Designing a minibinder against bacterial pyridoxamine 5'-phosphate oxidase

Target sequence: MNEVVQFLNESPIVYFSTIGVDGKPKVRPFQFMLAEEGKVFFCTSNQKDVFSEIEKNKNIELCTMNSKNEWIRINGKVVFSNDMKIKEKVLNSSELVKNIYKSADNKIFEVFYIDDAKATIYDFSGNPPRKYTF

Starting binder sequence: SHLTKAEREAITRPQALVFIEQLMPRAKDLIKNKGDKVAEAALEILKKLRVEVKNGADPEEAMKLLHAIAAQLE

Predicted starting complex, target first:
Amino acid sequence: MNEVVQFLNESPIVYFSTIGVDGKPKVRPFQFMLAEEGKVFFCTSNQKDVFSEIEKNKNIELCTMNSKNEWIRINGKVVFSNDMKIKEKVLNSSELVKNIYKSADNKIFEVFYIDDAKATIYDFSGNPPRKYTF
Amino acid sequence: SHLTKAEREAITRPQALVFIEQLMPRAKDLIKNKGDKVAEAALEILKKLRVEVKNGADPEEAMKLLHAIAAQLE
């Protein structure tokens, strides 16, 4: 778990895949916000197509690479959080996000984490990929 | 080849400015066609960032912010 958080902190822009409302794969960049209580958090606006996609099918996978020639995959299910303490922490973790939404009770501001998460970190060391669940 | 900080910034500054000019029409389209509130905020941030980059702000840091803004626009 600590290695996953370190990876995402170092490479916070991830390529986040969803199942489109048309049943076809969709992918776009997303920003990792923070880790809290063993969960990795993201945010989005409920005006985005990706929000509707996740509402219909919560199964996702993300992928990114770091500067050390490692890459990570994380799959799991999206759970939206209504916990205002968590939403405040996410809002305040990024000046950009704060400037976009202004307040954690902004009605379009949605915060979520990945539940039933399976992470795999790959490298070229010759060792097996490192696996984590959370 | 070894590049000084000034040489790296001279390469990256125009790249950051081009990316700003690419993101602004996307934000404007999202505002017009979807009333996208994130895009409204992003457009104002992009306008300010453009001025800052032209006035010597670190273009490598600007590129990181621009990638984050691009992610928010998706």

The site on the oxidase has three parts: a polar stretch at Gln47, Lys48 and Asp49, a largely hydrophobic helical patch around Leu96, Ile100 and Tyr101, and a strand surface comprising Ile13 and Arg28 through Gln31. The 74-residue binder meets the polar stretch with residues 34 to 37 and the backbone of Gln72 and Leu73. Its second and third helices cover the hydrophobic patch, and its C-terminal end reaches the strands.

All structures and binding effects here are computed and would need confirming by experiment. Every swap is in the binder, and each mutant is built on and compared with the current lead, the best design so far.

The first mutant combines Asp36→Glu, Ile45→Phe, Ala68→Glu and Leu73→Ala, and it is a poorer predicted binder than the starting design. Phe45 settles against target Leu96 and Asn99, but the salt bridges to target Lys48 and Asp49 disappear, along with backbone hydrogen bonds from binder positions 35 and 73. The polar losses may outweigh the added packing.

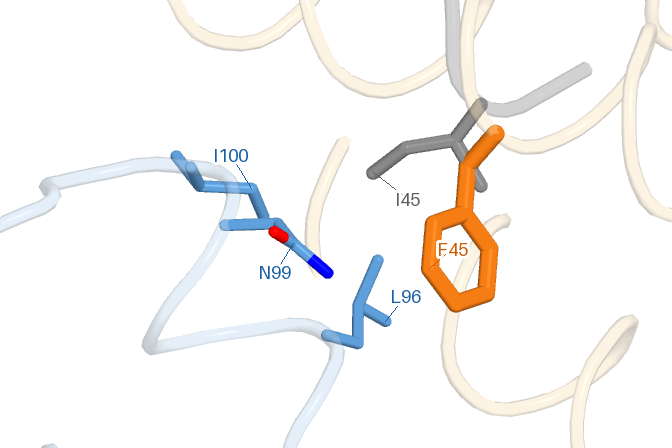
Ile45→Phe beside target Leu96, Asn99 and Ile100, with the old side chain gray, the new one orange and target residues blue. The close-ups each come from a single predicted structure, whose polar contacts are dashed; the description keeps to bonds found in a majority of the models.

Lys37→Glu, in helix 2, comes out ahead in the prediction. Like lysine, glutamate makes a backbone hydrogen bond to target Gln47 and rests on target Ile108, but it also packs against that glutamine and hydrogen-bonds to it through its side chain. A carboxylate is a good acceptor for an amide, which probably more than repays the loss of binder Gly35's backbone bond. Glu37 is carried forward.

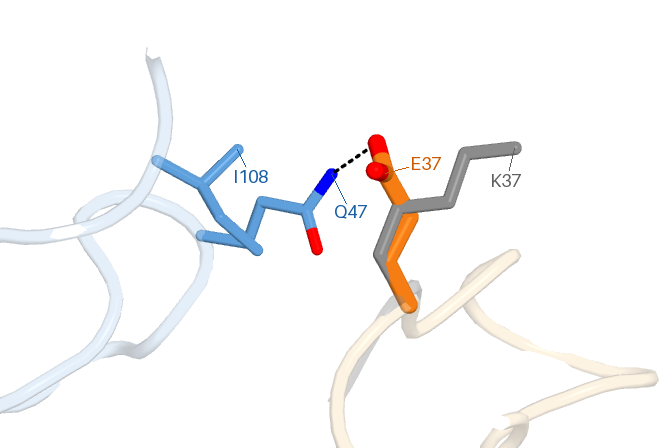
Lys37→Glu with target Gln47 and Ile108.

Pairing Ala68→Val with Leu73→Gln in helix 3 is expected to hurt. Valine reaches target Leu96, and Gln73 makes a backbone hydrogen bond to target Lys48. Binder Gln72, however, gives up its own bond to that lysine for one to target Gln31, so the helix end may sit less favorably.

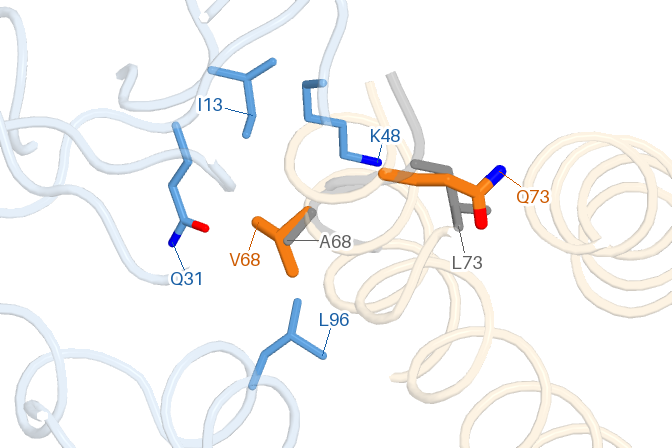
Ala68→Val and Leu73→Gln among target Ile13, Gln31, Lys48 and Leu96.

With Glu37→Trp, predicted affinity is far lower. Tryptophan keeps the backbone bond to target Gln47 and finds a hydrogen bond to the backbone of target Ile100, but glutamate's side-chain grip on the glutamine is gone. A bulky ring seems a poor substitute at this polar spot.

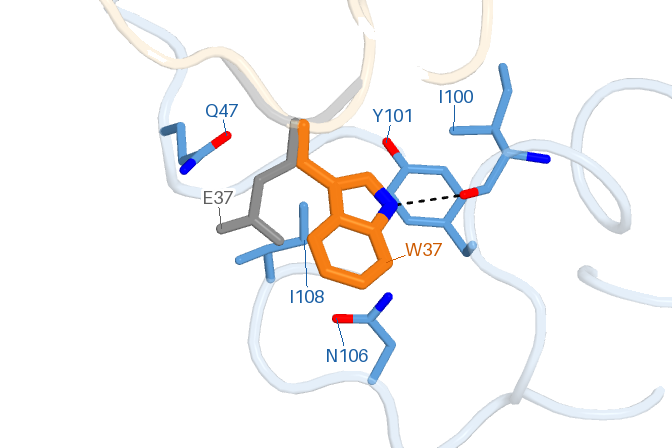
Glu37→Trp near target Gln47, Ile100, Tyr101 and Ile108.

The mutant with Ile45→Phe and Leu65→Lys is much less likely to bind, by the model. Phe45 spreads over target Glu95, Leu96 and Asn99, while Lys65 merely grazes the glutamate and abandons the old packing on target Leu96. Replacing a hydrophobic contact with a charge is a plausible cost, though neither swap is tested alone.

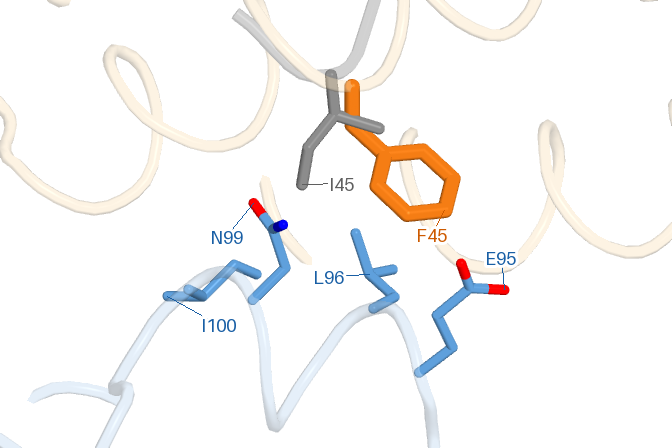
Ile45→Phe facing target Glu95, Leu96, Asn99 and Ile100.

Asn55→Arg, Glu61→Ala, Ala68→Ser and Ala71→Thr together give a better predicted binder. Positions 55 and 61 have no lasting contact with the target before or after. In helix 3, the Ser68 hydroxyl turns a glancing contact with target Gln31 into a hydrogen bond, and branched Thr71 covers target Ile13, Pro29 and Phe30, where alanine reached only the proline. These two are the likelier contributors, but all four swaps enter the current lead.

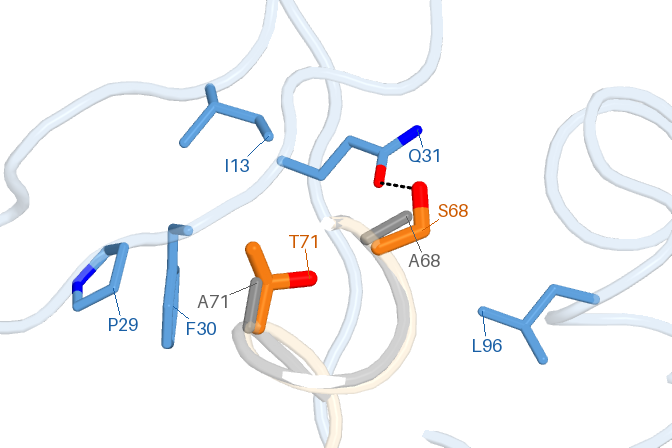
Ala71→Thr and Ala68→Ser with target Ile13, Pro29, Phe30, Gln31 and Leu96.

A mutant carrying Leu30→Ser, Lys34→Tyr, His67→Tyr and Ile69→Phe falls far behind in the prediction. It cannot be placed reliably on the target, so its contacts are unknown. Tyrosine cannot reproduce Lys34's salt bridge to target Asp49, and phenylalanine may not fit where Ile69 met target Leu96, but the blame cannot be assigned.

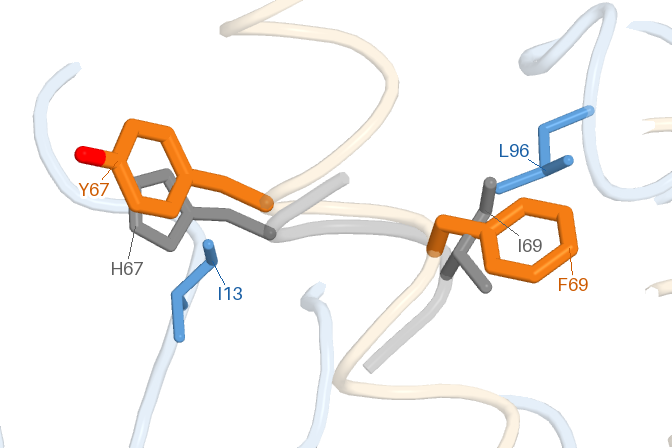
Ile69→Phe and His67→Tyr, shown with target Ile13 and Leu96.

Glu37→Lys with Thr71→Ala restores two starting residues and lowers predicted affinity. Position 37 loses its side-chain hydrogen bond to target Gln47, and position 71 lets go of target Ile13 and Phe30. Either loss could contribute.

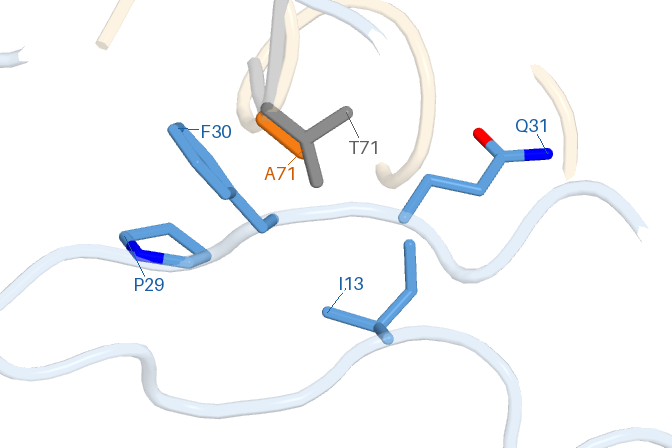
Thr71→Ala beside target Ile13, Pro29, Phe30 and Gln31.

Glu37→Lys alone is also expected to hurt. Lysine still lies against target Gln47 and Ile108, but the side-chain hydrogen bond is missing, as is binder Leu73's backbone bond to target Lys48. The modelled preference for glutamate therefore holds with Thr71 in place.

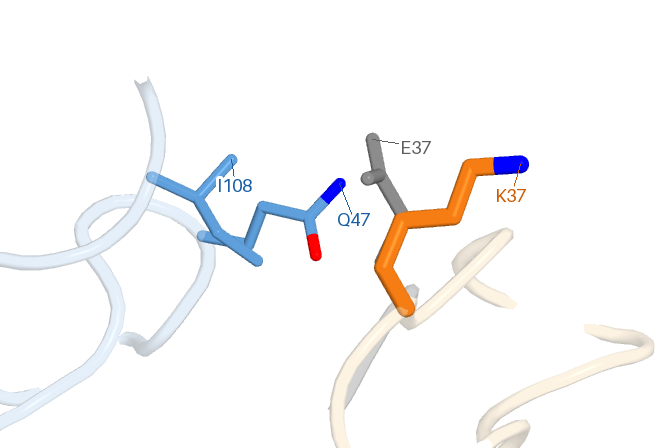
Glu37→Lys next to target Gln47 and Ile108.

Combining Val38→Ala, Gln72→Asn, Leu73→Glu and Glu74→Gln yields a poorer predicted binder. Glu73 forms a salt bridge with target Lys48, and Gln74 stays on target Arg28. The shortened residues at 38 and 72 both lose target Ile100, however, and the backbone bonds from 72 and 73 vanish. One new charge pair apparently cannot replace that close fit.

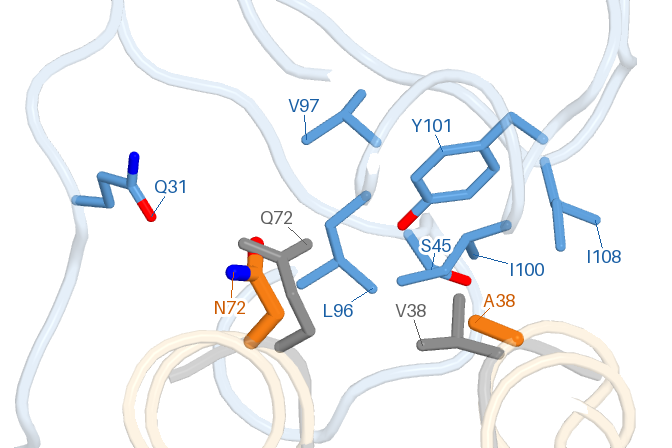
Val38→Ala and Gln72→Asn among target Gln31, Leu96, Ile100 and Tyr101.

Predicted affinity drops steeply with Ala41→Lys, Ile45→Tyr, Ile69→Met and Gln72→Tyr. All four new side chains lie on the target's helical patch, with Tyr72 spanning target Leu96, Val97 and Ile100. Yet binder Leu65 comes off the patch and binder Leu73 loses its backbone bond. The extra bulk may crowd a surface that was already well covered.

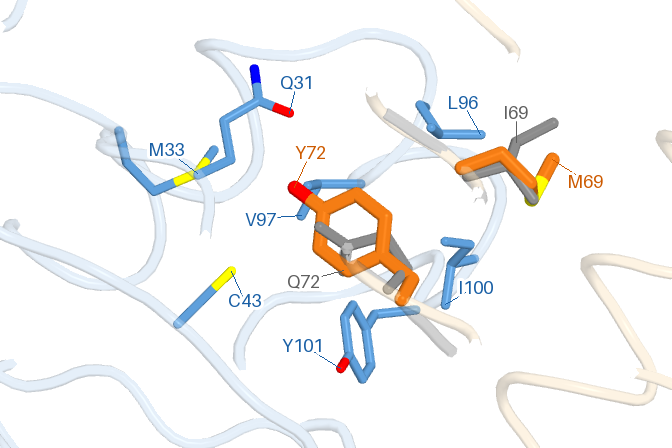
Gln72→Tyr and Ile69→Met with target Gln31, Leu96, Val97 and Ile100.

Thr71→Ala with Gln72→Arg leaves predicted affinity about the same. Arginine preserves glutamine's contacts and is long enough to hydrogen-bond to the backbone of target Cys43. Meanwhile Ala71 covers less of the strands, and binder Ser68 loses its bond to target Gln31. Gains and losses may cancel, and the current lead stands.

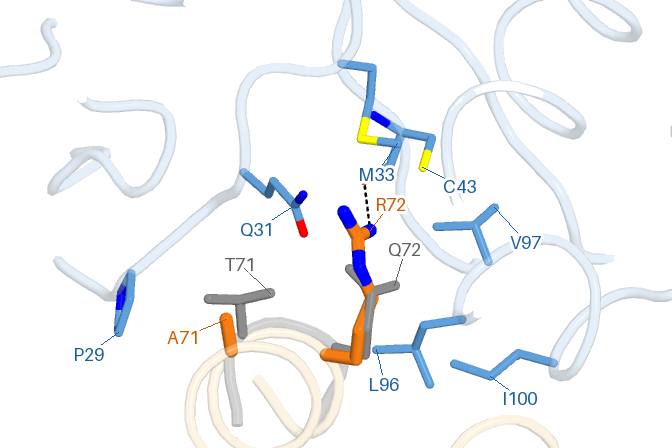
Gln72→Arg and Thr71→Ala near target Pro29, Gln31, Cys43 and Ile100.

The single swap Gln72→His comes out behind in the prediction. Histidine retains the backbone bond to target Lys48 and the packing against target Ile100, and it even adds a hydrogen bond to target Gln31. The contacts do not explain this result.

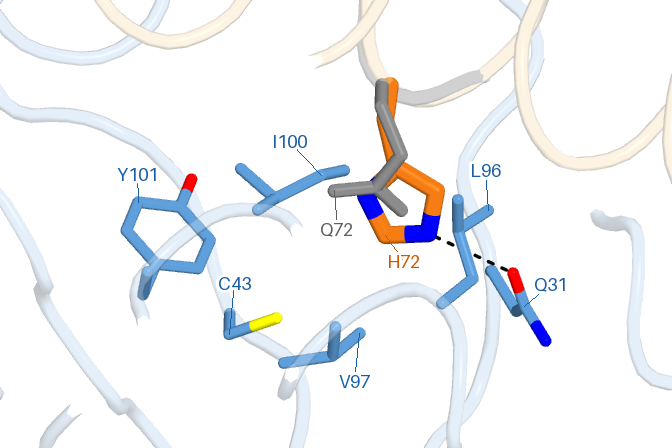
Gln72→His among target Gln31, Cys43, Leu96 and Ile100.

Glu37→Ser, Val38→Glu, Thr71→Phe and Glu74→Asp make the design far less likely to bind, by the model. No trustworthy bound arrangement emerges, so we can reason only from the old contacts. Serine may be too short to bond with target Gln47, and Glu38 puts a charge where valine met target Ile100 and Tyr101. Phe71 also needs much more room than threonine.

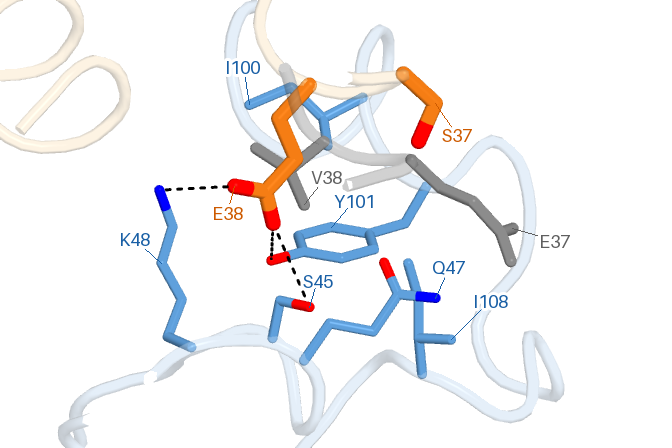
Val38→Glu and Glu37→Ser, shown with target Gln47, Lys48, Ile100 and Tyr101.

The mutant with Ser1→His, Lys34→Glu, Ser68→Ala and Gln72→His is a poorer predicted binder. Position 1 stays clear of the interface. Reversing the charge at 34 removes the salt bridge to target Asp49, and Ala68 has no hydroxyl for target Gln31. His72 bonds to that glutamine instead but loses the backbone bond to target Lys48. Since His72 is unfavorable alone, the cost of the other swaps is uncertain.

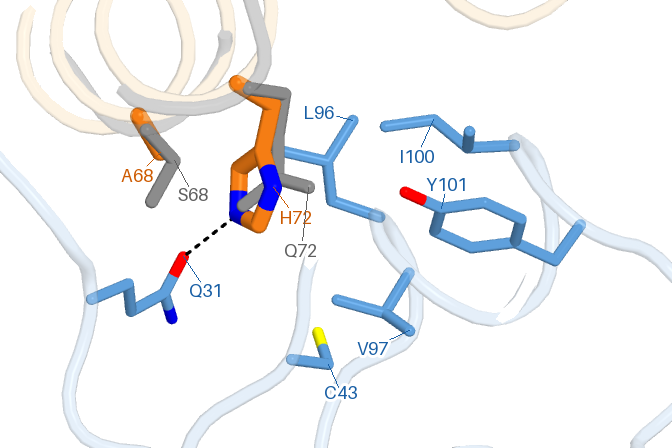
Gln72→His and Ser68→Ala beside target Gln31, Leu96 and Ile100.

For Ala41→Leu with Glu74→Ser, predicted affinity is lower. Leucine sits on target Ile100 as alanine did, while serine keeps target Arg28 and adds packing and a hydrogen bond to the backbone at target Pro29. Binder Leu73 loses its backbone bond to target Lys48, perhaps reflecting an unfavorable shift of the C-terminal end.

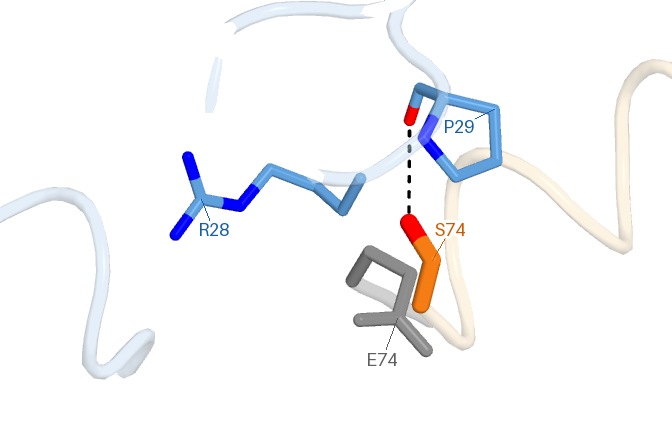
Glu74→Ser with target Arg28 and Pro29.

Glu37→Arg is expected to hurt. Like lysine, arginine keeps the backbone bond and packing at target Gln47 but makes no side-chain hydrogen bond there. Binder Gly35 regains its backbone bond, which seems insufficient compensation for losing the carboxylate.

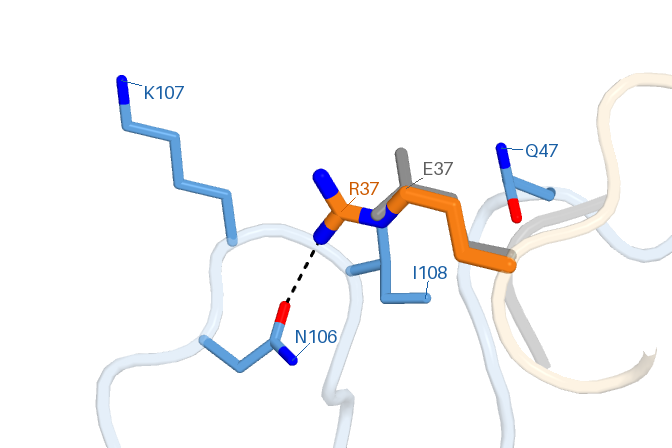
Glu37→Arg near target Gln47, Asn106, Lys107 and Ile108.

His2→Val together with Ala70→Met raises predicted affinity. Neither residue at position 2 engages the target steadily. In helix 3, the long, flexible Met70 reaches target Pro29, which alanine did not, and binder Glu74 now rests there too. Covering the nonpolar proline ring is the likely benefit, although the swaps are not separated. Both are kept.

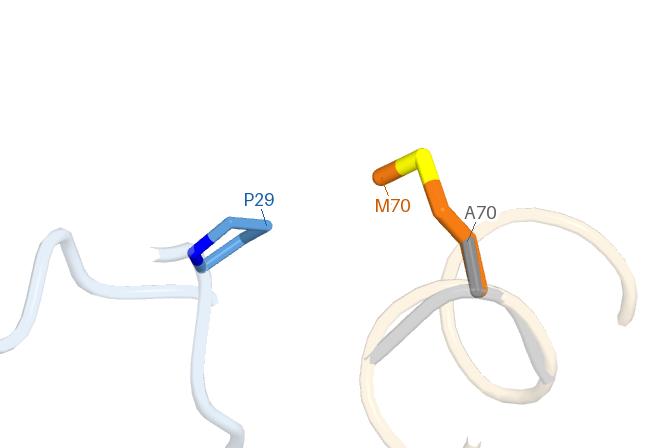
Ala70→Met beside target Pro29.

That mutant is the best design overall and a far better predicted binder than the start, with a confidently modelled interface. It carries His2→Val, Lys37→Glu, Asn55→Arg, Glu61→Ala, Ala68→Ser, Ala70→Met and Ala71→Thr.

Final binder sequence: SVLTKAEREAITRPQALVFIEQLMPRAKDLIKNKGDEVAEAALEILKKLRVEVKRGADPEAAMKLLHSIMTQLE

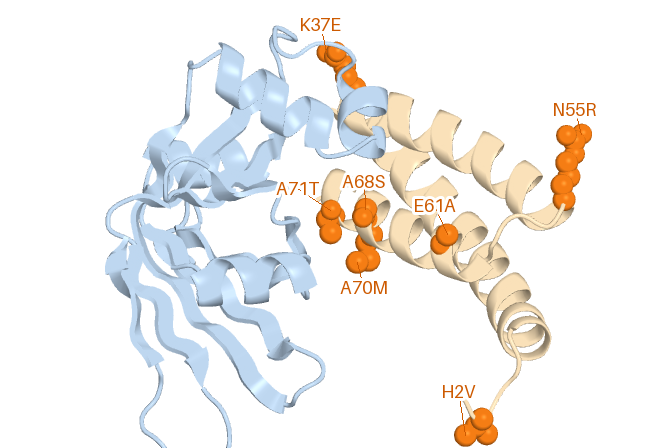
The final complex, with the target pale blue, the binder pale orange and side chains that differ from the start as orange spheres.

At the polar stretch, the predictions favor glutamate at binder position 37 as a hydrogen-bond partner for target Gln47. This is the firmest lesson, because single swaps place it above lysine, arginine and tryptophan. The best design also keeps salt bridges from binder Lys34 to target Asp49 and from binder Asp36 to target Lys48, with backbone bonds from positions 72 and 73 to that same lysine.

Over target Leu96, Ile100 and Tyr101, the predictions favor the binder's aliphatic set of Val38, Ala41, Ile45, Leu65 and Ile69, with glutamine at 72, where arginine may be tolerated. On the strands they favor a small hydroxyl at binder position 68, a long nonpolar side chain at 70 and a compact branched one at 71, although this evidence comes from combined swaps.

The predictions argue against a positive charge or bulky ring at 37 and against histidine at 72. More tentatively, they discourage adding aromatic bulk or charge along the aliphatic set, and gaining new contacts at the expense of the polar network around target Gln47, Lys48 and Asp49.